# Designing a minibinder against mycothiol acetyltransferase

The target is a bacterial mycothiol acetyltransferase.

Target sequence: MDIQIRCGQKADLQAIKSLTIACFEGVSLEQDVERSLGVLNGRDWRWRKMRHIDDDVAAHAEGLFVAVCDTTLVGYVSTRIDAEAGKGRIVNLAVDPQHQGAGLGRRLIEFALDYFRAAGLSYAVIETMAQNPIGQHLYPACGFQEVARQVHYAQRLD

Starting binder: MKLTEEEIKEAREIVEKIKAGEIPKEKALKILEALEKLRDYNVKALIFHVVIRKAMVERGYLKEKQ

Backbone model:
């Protein structure tokens, strides 16, 4: 019942990656590319999506936060900061399905927004796939507004 | 859970003072040490710790974490 938010650590990375592929099934760009083009370069979408976590850590390790219940990781949020632009970006966010509906996603977003405000940033951004119904309801509920859409194109070269 | 406007303002002021050298290294280290003891129990302390530590690294008071 008591969920604590803390900084992510290296020991958390495998749990974060496992949660990520469980939560992003059906709503990951990597999966949509694979669905359209097949498995690419011998690596599936799960392998590709898990590497995004390594990228988040490389870009801004101190802005990776985890939610734990006792010793079990039940959610996380990864962020990036561009202080010159005044920009905070929520890059990845996932909540254990058994803890969804209890407001943990909102808690993690609000924590990240407070972090950005404390860091002196002027605005926050997040992106989600258009077919992701959770993101489409959660982000407006946290005060985000839709400002743009984009289309992704891909092709094989082999 | 959510920080108040006054808490946000406090954090920003400490960060800017550290970046400007208006808080000497020894005092900044004491602040960070106190926050370290509280951050597992208090969301404000966690956020303050992260942003203050970052300001100290930028100022040259600390090395980046590994």
């Amino acid at each position: 019942m008591d969920i604590q938010i803390r900084c992510g650590q290296k020991a958390d990375l495998q749990a974060i990656k496992s949660l990520t592929i469980a939560c992003f099934e059906g709503v990951s760009l990597e999966q949509d590319v694979e669905r359209s083009l097949g498995v690419l370069n011998g690596r599936d979408w799960r392998w590709r999506k898990m590497r995004h976590i390594d990228d988040d850590v490389a870009a801004h390790a101190e802005g990776l936060f985890v939610a734990v219940c006792d010793t079990t990781l039940v959610g996380y949020v990864s962020t990036r900061i561009d202080a010159e632009a005044g920009k905070g970006r929520i890059v990845n966010l996932a909540v254990d399905p058994q803890h969804q509906g209890a407001g943990l996603g909102r808690r993690l977003i609000e924590f990240a927004l407070d972090y950005f405000r404390a860091a002196g940033l002027s605005y926050a951004v997040i992106e989600t796939m258009a077919q992701n119904p959770i993101g489409q309801h959660l982000y407006p509920a946290c005060g985000f507004q839709e400002v743009a859409r984009q289309v992704h194109y891909a092709q094989r070269l082999d | 859970m959510k920080l108040t406007e006054e808490e946000i303002k406090e954090a920003r002021e400490i960060v800017e003072k550290i970046k400007a050298g208006e808080i000497p290294k020894e005092k900044a280290l004491k602040i960070l040490e106190a926050l370290e003891k509280l951050r597992d129990y208090n969301v404000k302390a966690l956020i303050f710790h992260v942003v203050i530590r970052k300001a100290m690294v930028e100022r040259g008071y600390l090395k980046e974490k590994q």

All structures and effects on binding described here are computed, and none has been tested experimentally.

## The first helix and its partners

The first variant pairs R12->F with V50->Y in the binder and is predicted to be very damaging. In the starting design, R12 on helix 1 hydrogen bonds to the backbone of target R117 and L121, while V50 on helix 3 rests against target F65 and Y115. The variant cannot be placed reliably on the target. Phenylalanine cannot make arginine's side-chain hydrogen bonds and tyrosine may crowd the valine's site, so either could be responsible.

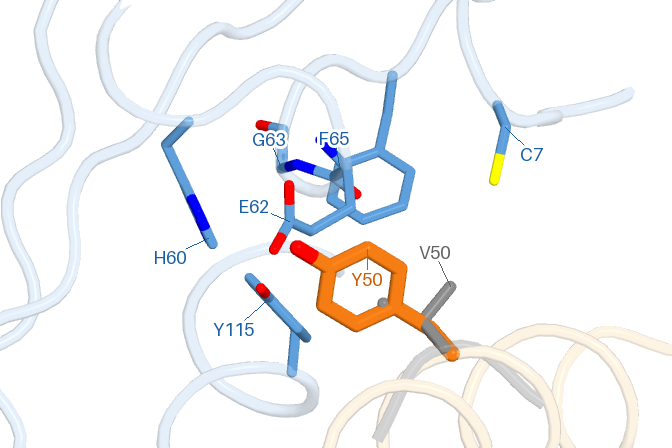
V50->Y overlaid on the earlier pose, with the old side chain gray, the new one orange and target residues, including F65 and Y115, blue. Dashes in these pictures mark polar contacts in a single prediction; only those that persist from model to model count as bonds in the text.

With I8->L and D40->P, predicted affinity is much lower. Binder I8 on helix 1 lies against target R117, and the loop residue D40 only grazes target Q4. No dependable complex emerges after the changes. Leucine branches differently from isoleucine and proline restricts the backbone, so either packing or loop shape may suffer.

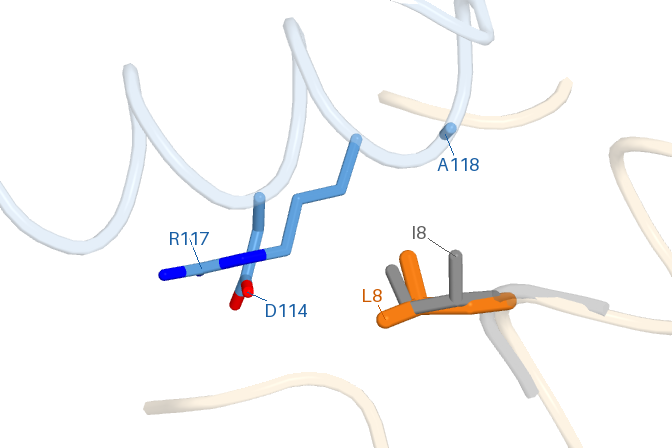
I8->L beside target D114, R117 and A118.

R12->K with D40->H comes out behind in the prediction. Binder K12 touches target A118 and G120 but lacks arginine's hydrogen bonds to the backbone, and H40 finds no lasting partner. This suggests that positive charge alone cannot replace arginine's branched hydrogen-bond donor group, although the loop change may also contribute.

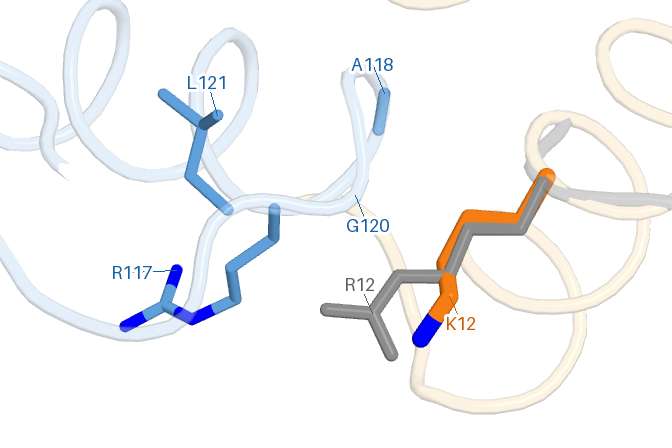
R12->K near target R117, A118, G120 and L121.

Combining L3->N and L46->M is predicted to be very harmful. L3, in the binder's opening loop, leans on target D114 and forms a backbone hydrogen bond with it. L46 on helix 3 meets target I5, R6 and F111. The variant has no trustworthy pose, perhaps because polar asparagine or flexible methionine packs less well than leucine.

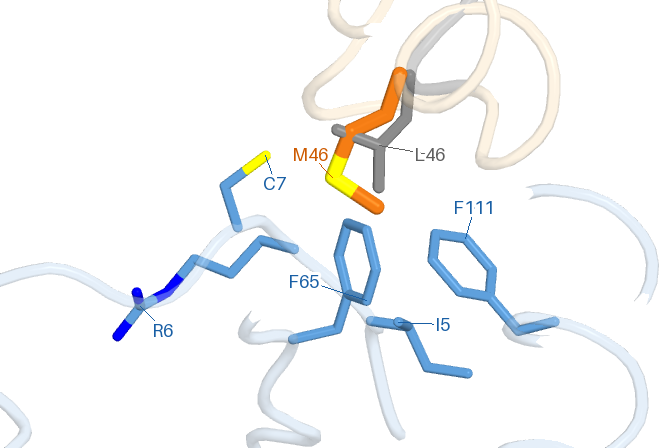
L46->M among target I5, R6 and F111.

I8->K plus D40->E falls far behind in the prediction. The model settles on no clear arrangement, so the new contacts are unknown. Lysine would put a positive charge where isoleucine meets target R117, making repulsion one possible cause.

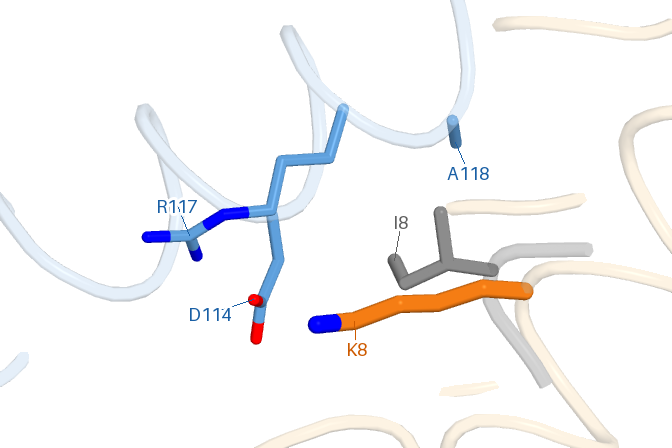
I8->K next to target D114 and R117.

L3->I with V50->A is predicted to be tolerated, with no clear gain. Binder I3 still touches target D114 but loses the backbone hydrogen bond, and the smaller A50 still reaches target F65 and Y115. Elsewhere, binder R53 gains a salt bridge to target E62 and binder R12 settles against target R117, which may offset the loss. The starting design remains the current lead.

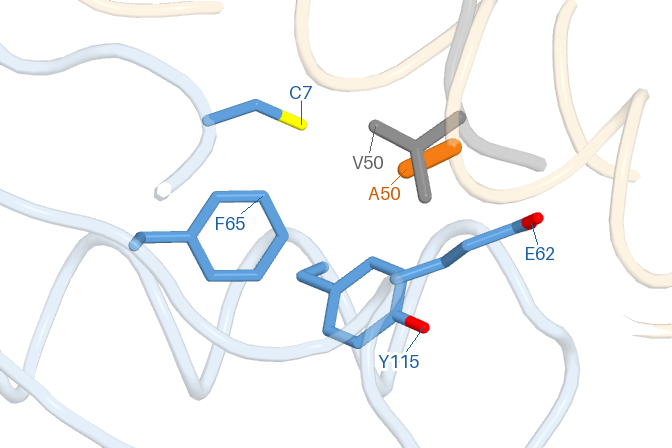
V50->A facing target E62, F65 and Y115.

Predicted affinity drops sharply with I8->F and D40->E. No reliable pose shows whether the ring can take over isoleucine's contact with target R117. Both variants containing E40 fare badly, but both also alter position 8, so the effects cannot be separated.

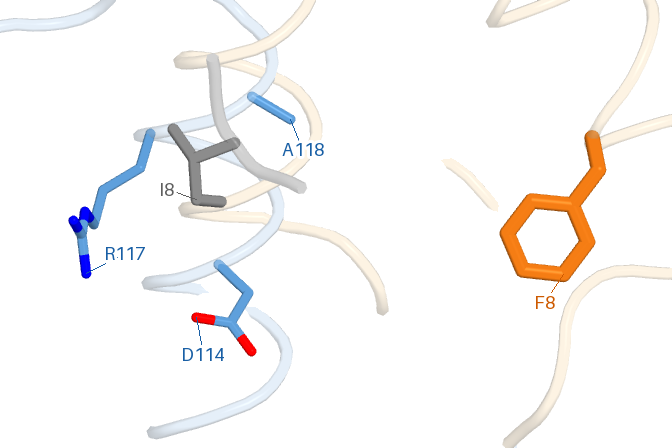
I8->F overlaid on the earlier pose, near target R117 and A118.

## The entrance to helix 3

N42->S together with V43->N is predicted to be advantageous, and this variant becomes the current lead. Binder position 42, in the loop before helix 3, has no persistent target contact before or after. N43 lies against target F111 just as valine did. The contacts do not explain the gain. Serine often caps the start of a helix, so a local structural benefit is possible, but neither change is tested alone.

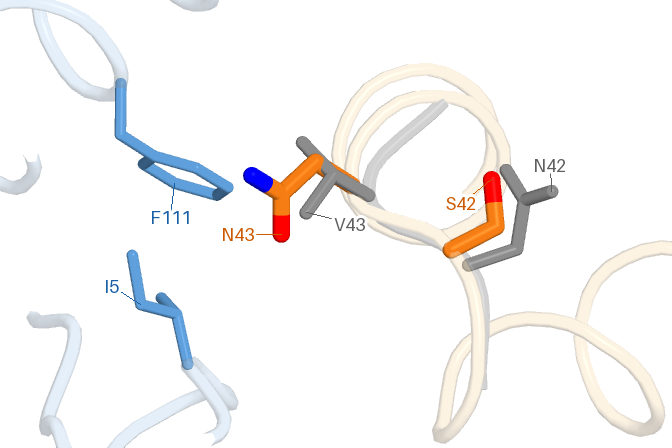
V43->N and N42->S, with target I5 and F111.

## The face formed by helices 1 and 3

On this new background, L3->F and R12->H are predicted to be strongly damaging. The original residues hold target D114 and the backbone around target G120, and without them the binder's placement is uncertain. Histidine can donate a hydrogen bond, but is probably too short to reach as arginine does.

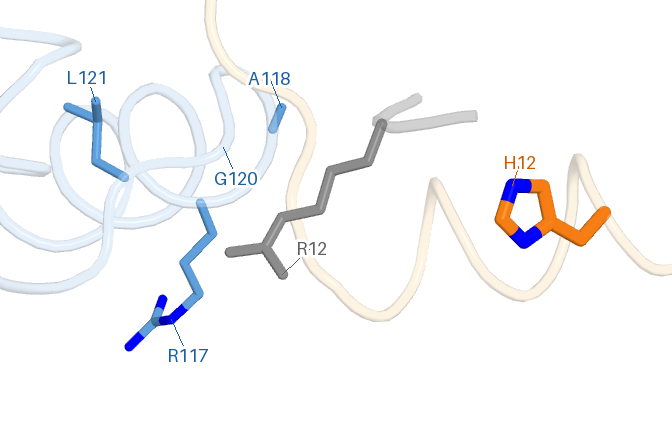
R12->H overlaid on the earlier pose, near target R117, G120 and L121.

R12->L with L46->Y also comes out far behind in the prediction, with no credible pose. Leucine at 12 offers the target backbone no side-chain donor, while tyrosine at 46 may be too large for the space by target I5 and F111.

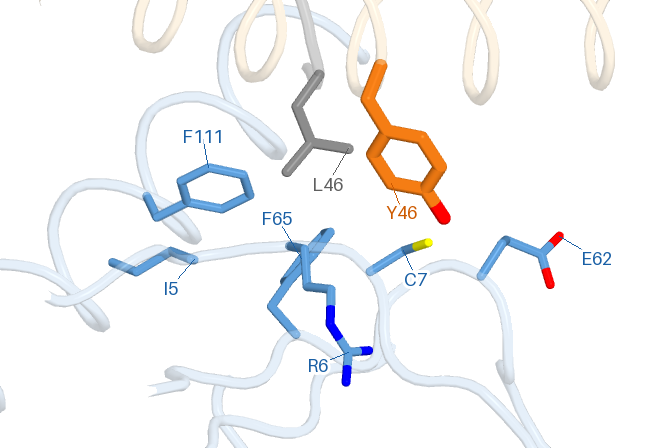
L46->Y beside target I5, R6, F65 and F111.

For I8->Q and I47->D, predicted affinity is far lower. Binder I47 on helix 3 normally nestles against target F111, D114 and Y115. The variant yields no dependable complex, but aspartate would plausibly bury a charge between aromatic rings and beside another acid. Glutamine may also weaken the contact with target R117.

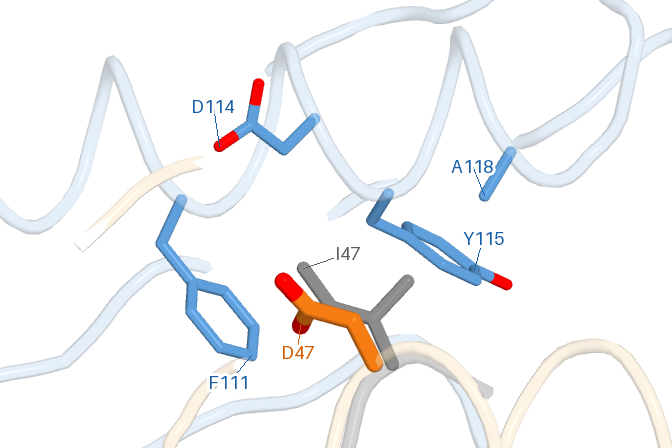
I47->D overlaid on the earlier pose, among target F111, D114 and Y115.

The pair A11->L and R12->Y is predicted to be very harmful. Binder A11 on helix 1 sits against target A118, close to where R12 bonds to the target backbone. The model cannot position this variant with confidence, and losing those bonds is a plausible reason, possibly compounded by the added bulk.

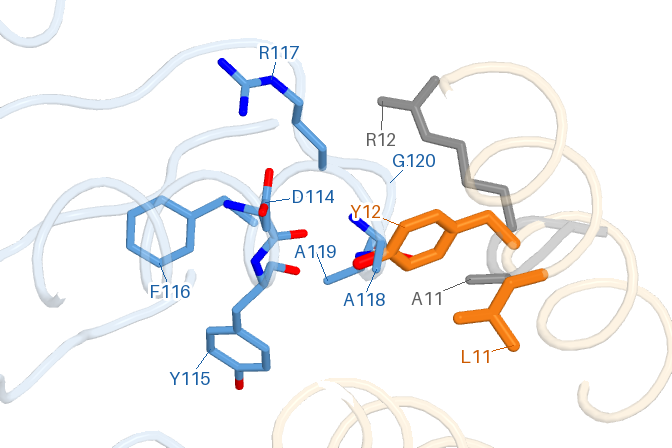
R12->Y and A11->L overlaid on the earlier pose, near target R117, A118 and G120.

## Helix 2 and the ends of helix 3

R39->K with N43->A lowers predicted affinity. Binder position 39 on helix 2 makes no stable target contact with either side chain, and A43 keeps the contact with target F111. The contacts therefore leave the decline unexplained.

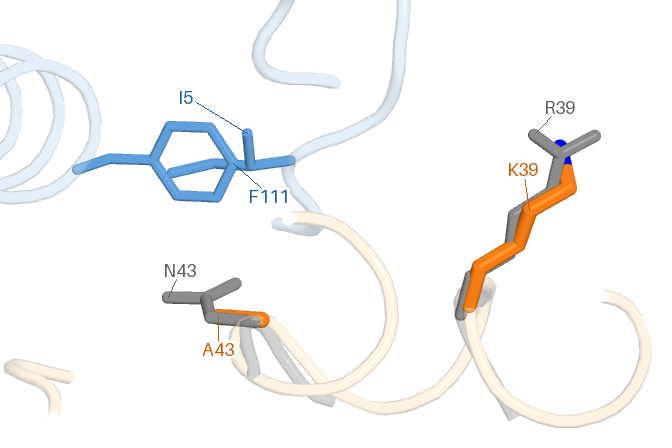
N43->A and R39->K, with target I5 and F111.

Pairing R39->K with K54->R comes out ahead in the prediction, and both changes join the current lead. K39 again has no lasting target contact. On helix 3, K54 formed a salt bridge with target E62, whereas R54 only brushes target H60, E62 and I81, so the contacts offer no obvious reason for the gain. Because K39 also appears in the preceding variant, R54 is the likelier contributor, though it is never tested alone.

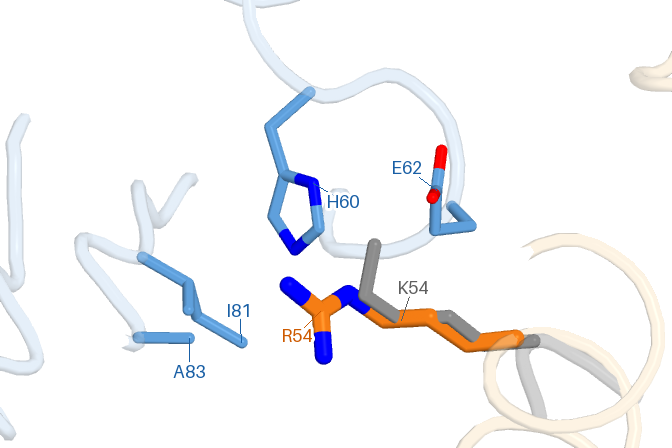
K54->R near target H60, E62 and I81.

## Along helix 1 and away from the interface

I8->Y with A11->L is predicted to be harmful. Binder Y8 lies against target R117 and A118, L11 keeps the A118 contact, and binder R12 gains hydrogen bonds to the backbone of target A118 and A119. However, binder K2 and L3 lose their hold on target E110 and D114, and binder E64 approaches the like-charged target E62. The larger side chains may shift the binder at the expense of its opening loop. A pose survives here, so bulk alone may not explain the earlier results at 8 and 11.

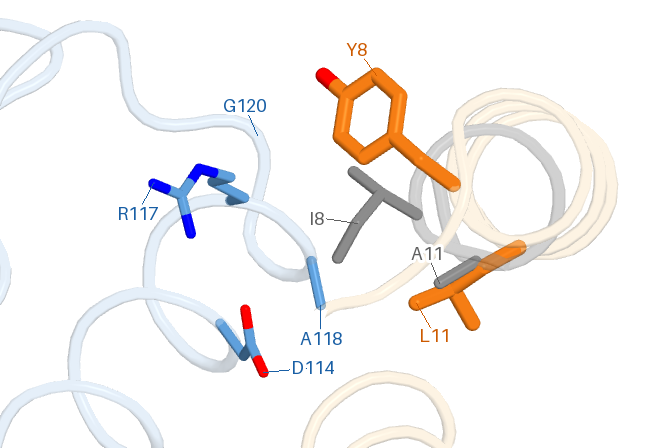
I8->Y and A11->L beside target D114, R117 and A118.

V15->I and L29->I are predicted to be harmless but bring no benefit, and are not kept. On helix 1, binder V15 skims target A118, and I15 adds only a similarly faint touch on target A119. Position 29 on helix 2 has no regular target partner in either form.

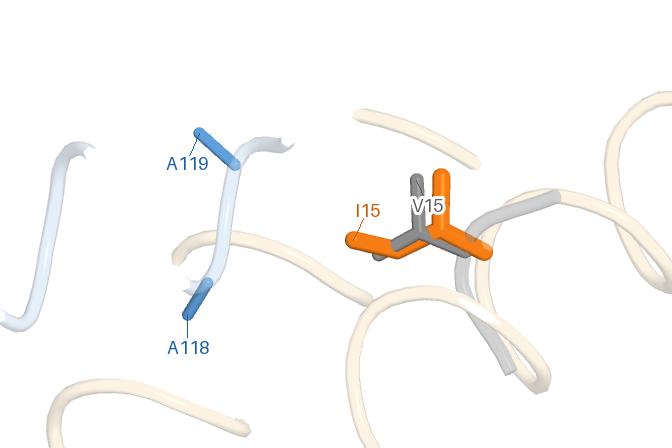
V15->I near target A118 and A119.

A20->S with H49->F leaves predicted affinity about the same. Neither binder position, on helices 1 and 3 respectively, engages the target consistently before or after, which probably explains the indifference. The current lead is unchanged.

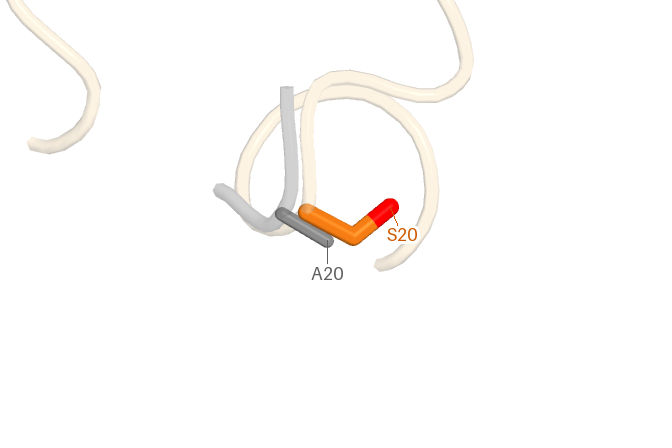
A20->S, with no target residue close enough to be drawn.

## The interface as a whole

The best design carries R39->K, N42->S, V43->N and K54->R, and comes out far ahead of the start in the prediction.

Final binder: MKLTEEEIKEAREIVEKIKAGEIPKEKALKILEALEKLKDYSNKALIFHVVIRRAMVERGYLKEKQ

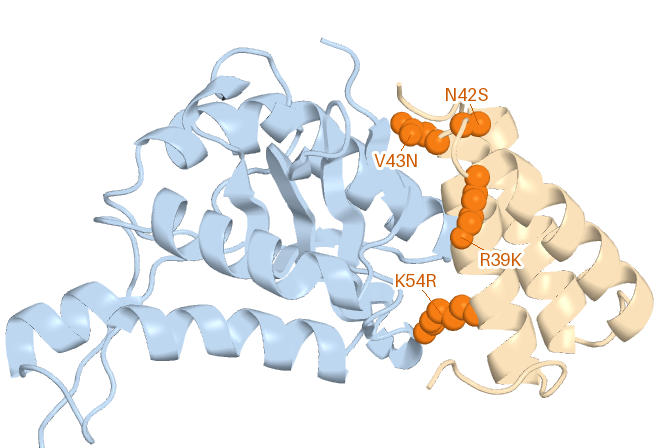
The final complex, with the target pale blue, the binder pale orange and side chains that differ from the start as orange spheres.

The predictions favor a binder that covers the target helix from E110 to A119 with modestly sized nonpolar side chains. On binder helix 3, L46, I47, V50 and V51 cover the aromatic patch of target F65, F111 and Y115, and alanine at 50 is tolerated in the pairing tried. On helix 1, I8 and A11 meet target R117 and A118.

Polar contacts border this packing. Binder R12 bonds to the backbone of target R117 and L121, and every variant replacing it fares worse, although each carries a second change. Binder L3 makes a backbone hydrogen bond to target D114, and binder E5 forms a salt bridge with target R117. At the binder's edges, the predictions prefer S42 with N43 and K39 with R54, for reasons the contacts do not reveal.

With the caveat that all changes come in pairs, the predictions argue against replacing binder R12, I8 or L46, placing a charge at 47, or introducing large rings at 46 and 50.